# A nanobody against a GIY-YIG domain protein, mutant by mutant

Target, a GIY-YIG domain-containing protein from Alphaproteobacteria: MPIIGNKLAFTRKNIDNAPDEPGVYALYVGGHLIYYGQSKTSIRRDLRDHLAGGMGECTAIATIYDRELALKPPTRQRDLLDEYKRAYGVLPHCNAEALNK

Starting nanobody: QVQLQESGGGLVQAGGSLRLSCAASGGTFRVNEMGWFRQAPGKEREFVAASYWNSDRTYYADSVRGRFTISRDNAKNTVYLEMNSLKPEDTAVYYCAAVVRVRLGPGTYRYRLFWGQGTQVTVSS

Modelled complex:
């Protein structure tokens, strides 16, 4: 099941209007998915951290994101990652990089 | 605006059962996900169970798996929690939560998270 939100430009203005609520998000470079993330407390806070480079340089170069509110974000993230791996045989690039650190 | 109304809490002896209900109403909306959290005195609110509305996917906290069952009635926008084999550590205020798509106007929607007021569950030894 894909993320049910709409894609938005990964900019400070859009992120400041992102939900201050629990959920999941996807980061893209152009149309290419690079990362699935989750926040138990605030999507907005996590997106701000990614934009500022606070979660590493791999995701700081994102140009597009989408997001979805979720009652159990870690489980929703795992489902998204499992679906991606089933479809493509690998994790998204930045998720795979985070595991190798 | 969307409101969540819980019912079914109360006092029960250990080993007993209770069934919680939560209905969403108000305005024009579509439920995406509904579930239950709980908060015991002096503890942080913790996840209990959730159900997606457009699939059969359900999730449970490890502490309740096998004892609690979440179910739903899509036509009534209602989620249920059947709690069996209750233990004193299940004592808490149980909160309903819902992710809904709210209609703002023609072709315009927003996803929102709503919380209920909570219902007390007390399990005596």

The site centered on the target's Leu71, in a loop following the strand residues Glu68 and Leu69. The nanobody surrounded this leucine with Glu33, Phe37, Ala50, Ala97 and Val99. Its CDR2 met the target's Met1 and a helix bearing Thr75 and Asp79, while CDR3 reached the target's Ile4, Glu21 and Pro22.

All structures and outcomes came from computation, with nothing measured in the laboratory. Each mutant was built on, and compared with, the best design so far, called the working design. Numbering is sequential along each chain and follows no antibody scheme.

## 1. Tyr111Phe

Tyr111Phe scored far below the starting design. This CDR3 tyrosine had rested against the target's Ile4 and Leu69, and without its hydroxyl no reliable complex was predicted. Phenylalanine should suit such nonpolar neighbors, so the contacts did not explain the loss.

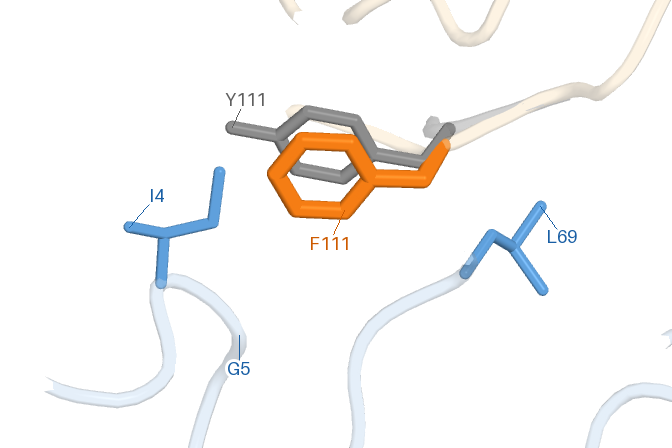
Tyr111Phe beside the target's Ile4, Gly5 and Leu69, with the old side chain gray, the new one orange and target residues blue. In every panel, a dashed line is a polar contact in that particular model; the text goes by what most predictions agree on, which may be fewer bonds.

## 2. Val99Ile

Val99Ile scored above the starting design and became the working design. In CDR3, valine had touched the target's Leu69 and Leu71; isoleucine kept both and added Ala70. Its extra carbon probably fitted this nonpolar stretch more closely.

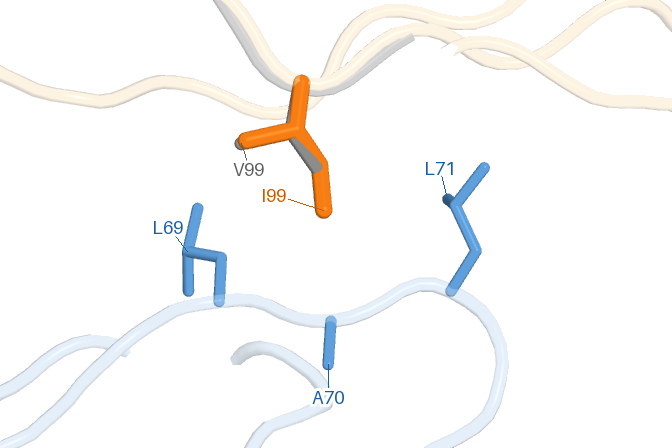
Val99Ile with the target's Leu69, Ala70 and Leu71.

## 3. Asn32Ser/Arg57Val/Tyr59Phe

Asn32Ser/Arg57Val/Tyr59Phe fell far below the working design, with no dependable binding mode. In CDR2, Arg57 had formed a salt bridge and Tyr59 a hydrogen bond with the target's Asp79, and neither replacement could do so. That was a plausible cause, though CDR1's Asn32, which grazed the target's Ile4, also changed.

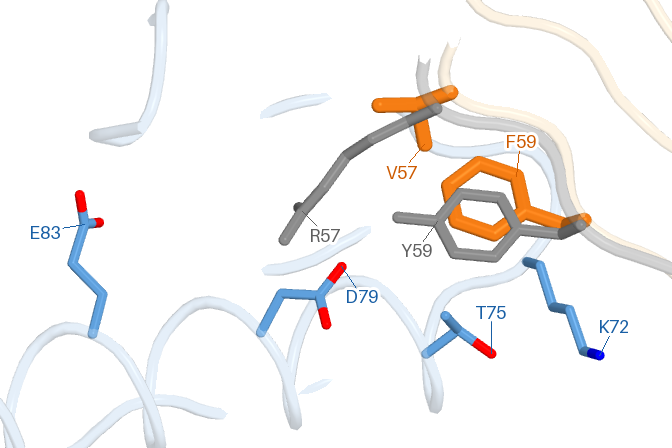
Tyr59Phe and Arg57Val with the target's Lys72, Thr75, Asp79 and Glu83.

## 4. Met34Arg/Arg57His/Tyr59Arg

Met34Arg/Arg57His/Tyr59Arg scored far below the working design and could not be placed confidently. Both partners of the target's Asp79 were again replaced, one by a shorter, mostly uncharged histidine. Position 34 usually points into a nanobody's core, so arginine there may also have strained the fold.

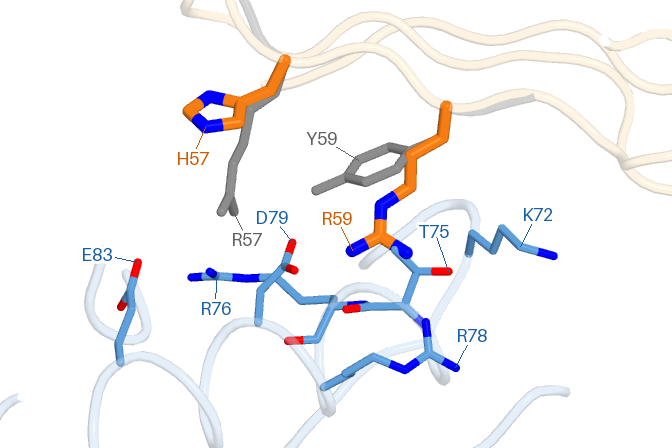
Tyr59Arg and Arg57His overlaid on the earlier pose, with the target's Lys72, Thr75, Arg76, Arg78, Asp79 and Glu83.

## 5. Gly35Leu/Arg110Glu/Arg112Leu

With Gly35Leu/Arg110Glu/Arg112Leu, the design dropped far below the working design and its pose became uncertain. Gly35 had lain just beside the target's Leu71, whose space a leucine could have crowded. The two CDR3 arginines had made little contact, but their share could not be separated.

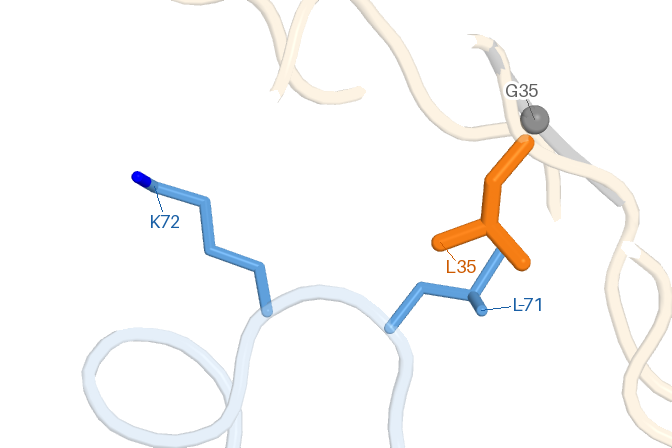
Gly35Leu superimposed on the earlier pose, near the target's Leu71 and Lys72.

## 6. Arg57Lys

Arg57Lys scored about level with the working design and was not kept. Lysine preserved the salt bridge to the target's Asp79 and shed arginine's close approach to the like-charged target Arg76. Either long, positive side chain apparently served.

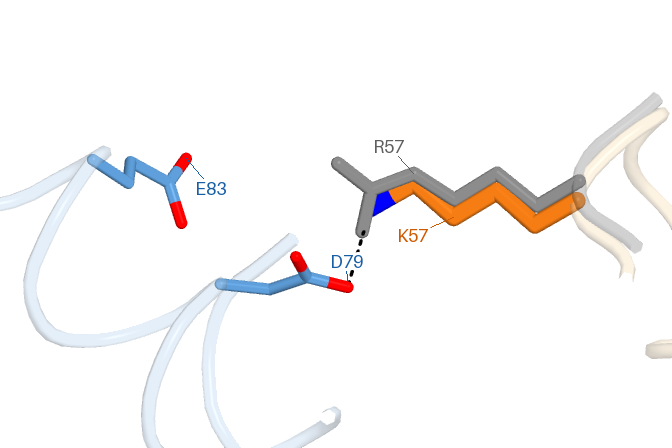
Arg57Lys with the target's Asp79 and Glu83.

## 7. Asn32Tyr

Asn32Tyr came in below the working design. Where asparagine had only brushed the target's Ile4, tyrosine packed against Ile4 and Glu68 and hydrogen-bonded to the latter. These gains left the decline unexplained: more contacts did not guarantee a better result.

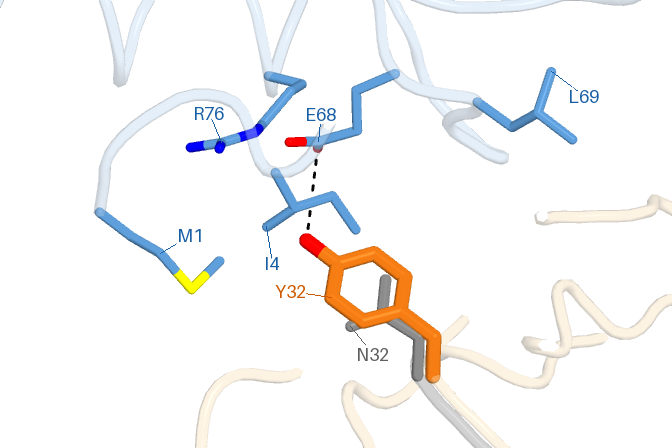
Asn32Tyr among the target's Met1, Ile4, Glu68, Leu69 and Arg76.

## 8. Tyr52Pro/Tyr111Lys/Leu113Phe

Tyr52Pro/Tyr111Lys/Leu113Phe scored below the working design. Phe113 kept leucine's contacts with the target's Glu21 and Pro22 and added Leu69 and Leu71, while the nanobody's Trp115 gained a hydrogen bond to Glu21. However, Lys111 lost the packing on the target's Ile4, Pro52 made no lasting contact, and the nanobody's Arg57 lost its salt bridge. The losses seemed to outweigh the gains.

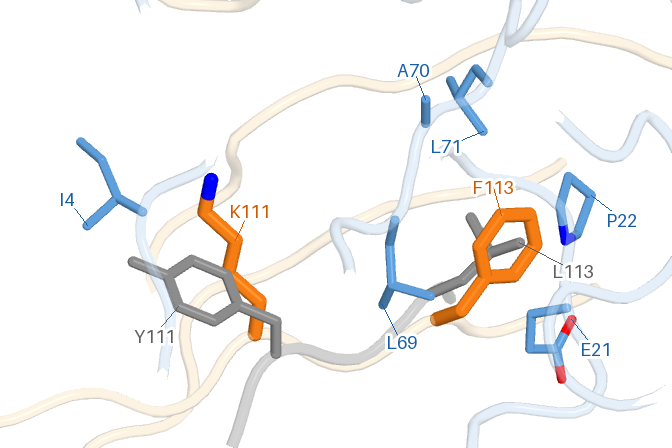
Leu113Phe and Tyr111Lys with the target's Ile4, Glu21, Pro22, Leu69, Ala70 and Leu71.

## 9. Met34Ala/Arg57Lys/Tyr111Trp

Met34Ala/Arg57Lys/Tyr111Trp landed below the working design. Ala34 still skimmed the target's Leu71, Lys57 paired with its Asp79, and Trp111 covered its Ile4. Because Arg57Lys alone had been neutral, suspicion fell on the other two mutations, although the contacts showed no clear defect.

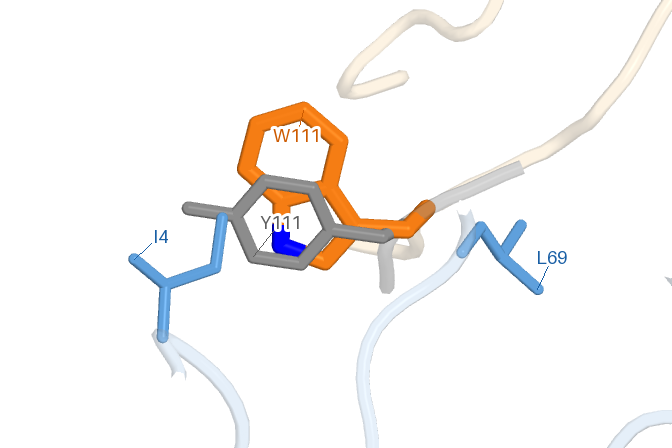
Tyr111Trp with the target's Ile4 and Leu69.

## 10. Glu33Arg/Arg110Glu/Arg112Tyr

Glu33Arg/Arg110Glu/Arg112Tyr scored far below the working design, yielding no convincing complex. Glu33 in CDR1 had packed against the target's Leu71 and, in the starting design, hydrogen-bonded to its backbone. A longer, oppositely charged residue may have disrupted that fit, though the two peripheral CDR3 mutations could have contributed.

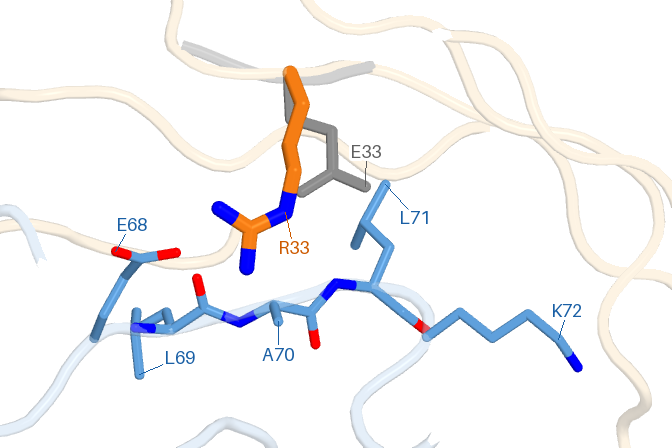
Glu33Arg overlaid on the earlier pose, with the target's Glu68, Leu69, Ala70, Leu71 and Lys72.

## 11. Met34Phe/Arg112Met/Leu113Asn

Met34Phe/Arg112Met/Leu113Asn also fell far below the working design, without a trustworthy pose. Of the original residues, only Leu113 had packed firmly on the target, at Glu21 and Pro22. Polar asparagine would cover a proline ring poorly, and a bulkier residue 34 may have added strain.

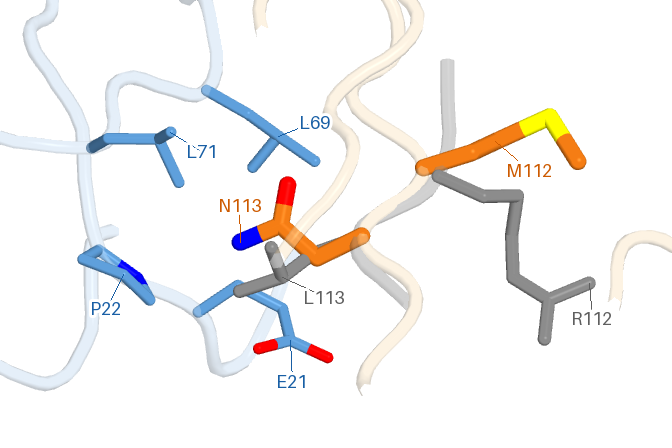
Leu113Asn and Arg112Met superimposed on the earlier pose, with the target's Glu21, Pro22, Leu69 and Leu71.

## 12. Tyr111Phe

Tyr111Phe, now in the presence of Ile99, scored below the working design. This time the complex held, and phenylalanine lay against the target's Ile4 as tyrosine had. The hydroxyl thus seemed to matter in both backgrounds, despite having no identified partner on the target.

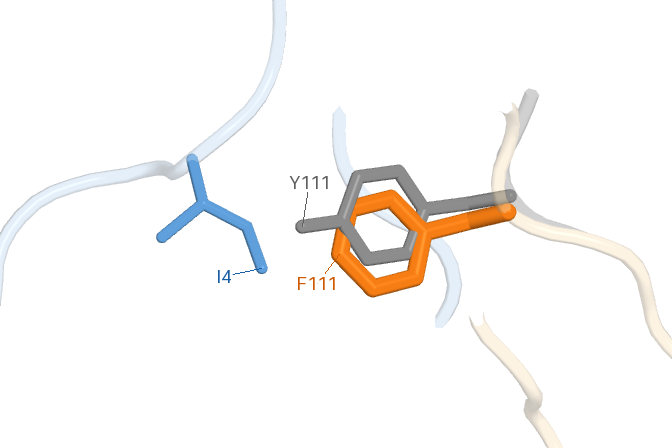
Tyr111Phe with the target's Ile4.

## 13. Arg103Gln

Arg103Gln scored roughly even with the working design, which was retained. Neither side chain at this CDR3 position touched the target consistently, so its charge appeared dispensable.

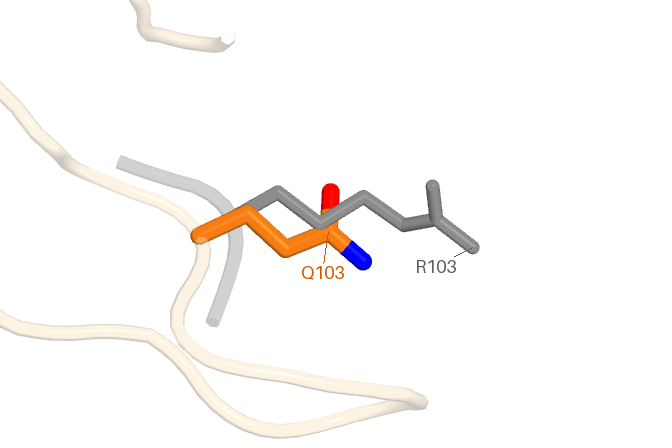
Arg103Gln, with no target residue near enough to draw.

## 14. Asn54Ser/Arg103Pro/Arg110Lys

Asn54Ser/Arg103Pro/Arg110Lys came out below the working design. None of these positions held a stable target contact before or after. Proline might have altered the shape of CDR3, but the contacts offered no explanation.

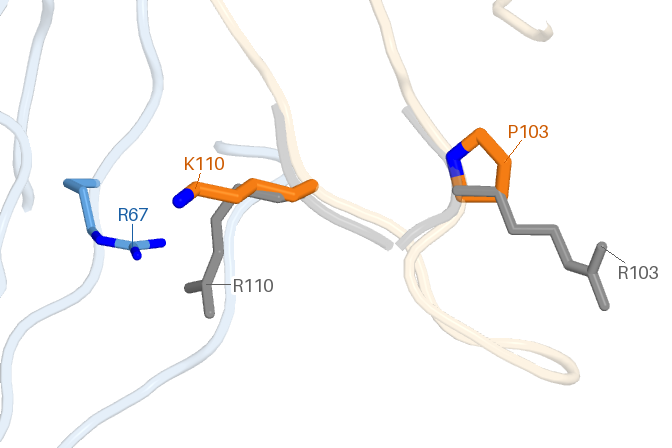
Arg110Lys and Arg103Pro with the target's Arg67.

## 15. Val31Pro

Val31Pro scored far below the working design, leaving the binding mode unresolved. Valine had no regular contact with the target, so the effect was presumably indirect. Proline restricts the backbone and may have displaced neighboring CDR1 residues such as Glu33.

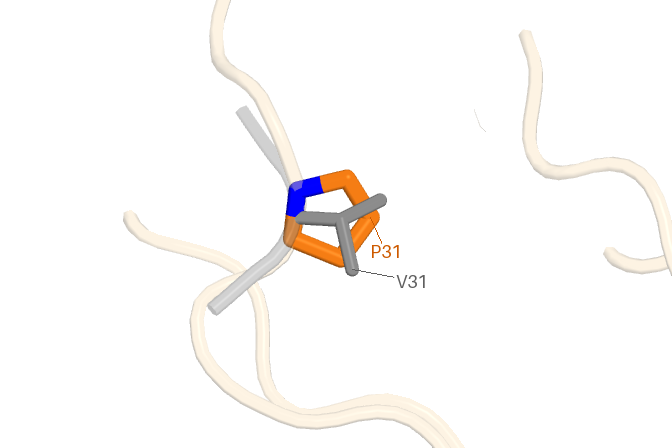
Val31Pro, with no target residue close enough to show.

## 16. Leu113Ala

Leu113Ala put the design far below the working design, and no reliable pose emerged. Alanine was probably too short to cover the target's Glu21 and Pro22. This single mutation showed the importance of Leu113 and made Leu113Asn a stronger suspect in mutant 11.

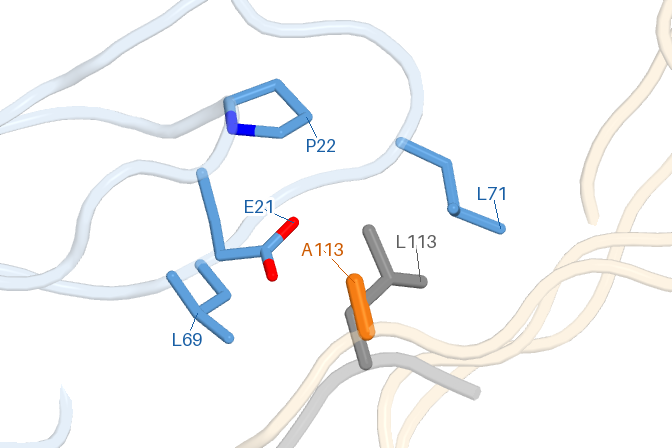
Leu113Ala with the target's Glu21, Pro22, Leu69 and Leu71.

## 17. Asn32Tyr/Tyr52Phe/Arg112Glu

Asn32Tyr/Tyr52Phe/Arg112Glu scored above the working design and replaced it. Tyr32 engaged the target's Ile4 and Glu68 as in mutant 7. Phe52 packed on the target's Met1, whereas tyrosine had only grazed its Arg76, and Glu112, like arginine, scarcely reached its Leu69. The nanobody's Phe47 also gained packing on the target's Leu71, and Tyr59 on the target's Arg76 and Asp79.

Since Asn32Tyr alone had scored below the same working design, the gain apparently needed one or both companions, perhaps through a small reseating of the interface.

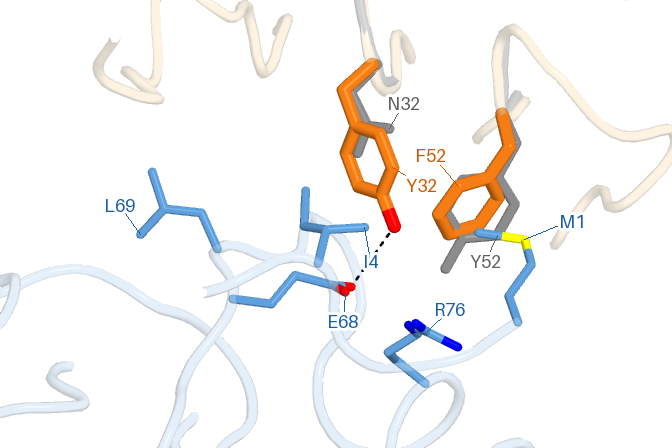
Asn32Tyr and Tyr52Phe with the target's Met1, Ile4, Glu68, Leu69 and Arg76.

## 18. Tyr32Val/Arg57His/Ile99Gln

Tyr32Val/Arg57His/Ile99Gln scored far below the new working design and lacked a credible pose. Valine could not hydrogen-bond to the target's Glu68, histidine was unlikely to sustain arginine's salt bridges with the target's Asp79 and Glu83, and glutamine brought polarity to the target's Leu69–Leu71 stretch. Any of these could have contributed.

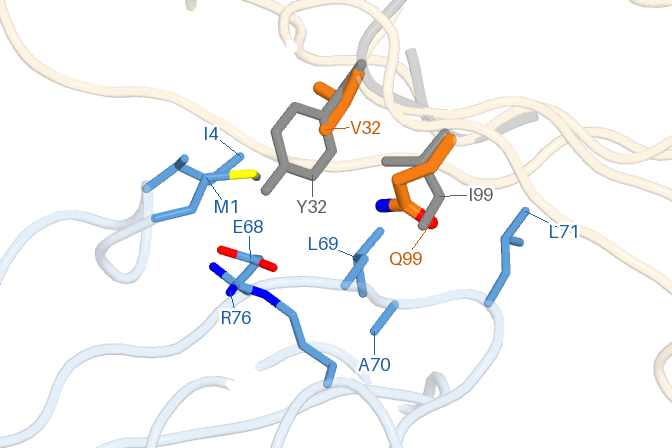
Ile99Gln and Tyr32Val overlaid on the earlier pose, with the target's Met1, Ile4, Glu68, Leu69, Ala70, Leu71 and Arg76.

## The final design and what the target favored

The best design was mutant 17, carrying Asn32Tyr/Tyr52Phe/Val99Ile/Arg112Glu. It scored far above the start, with moderate confidence in its predicted interface.

Final nanobody: QVQLQESGGGLVQAGGSLRLSCAASGGTFRVYEMGWFRQAPGKEREFVAASFWNSDRTYYADSVRGRFTISRDNAKNTVYLEMNSLKPEDTAVYYCAAIVRVRLGPGTYRYELFWGQGTQVTVSS

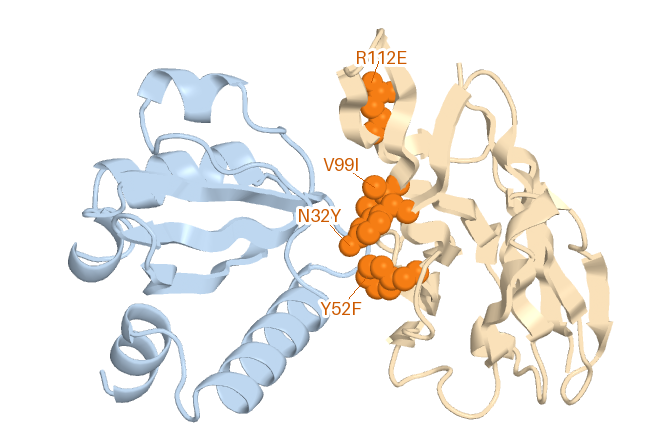
The whole final complex, with the target pale blue, the nanobody pale orange and side chains that differ from the start as orange spheres.

The predictions favored a snug, largely nonpolar pocket for the target's Leu71, lined by the nanobody's Glu33, Phe37, Phe47, Ala50 and Ala97, with isoleucine preferred to valine at 99. Against the target's helix, they favored a long positive residue at 57, arginine or lysine, pairing with Asp79, alongside the hydrogen-bonding Tyr59. In CDR3 they favored tyrosine at 111 over the target's Ile4 and a substantial hydrophobic side chain, best supported as leucine, at 113 over its Pro22. Tyr32, facing the target's Glu68, was favored only together with Phe52 and Glu112.

The clearest things to avoid, each predicted to be costly alone, were alanine at 113, phenylalanine at 111 and proline at 31. Combined mutants also cautioned, less decisively, against removing the partners of the target's Asp79, replacing Met34, or bringing bulk, positive charge or polarity into the pocket for its Leu71.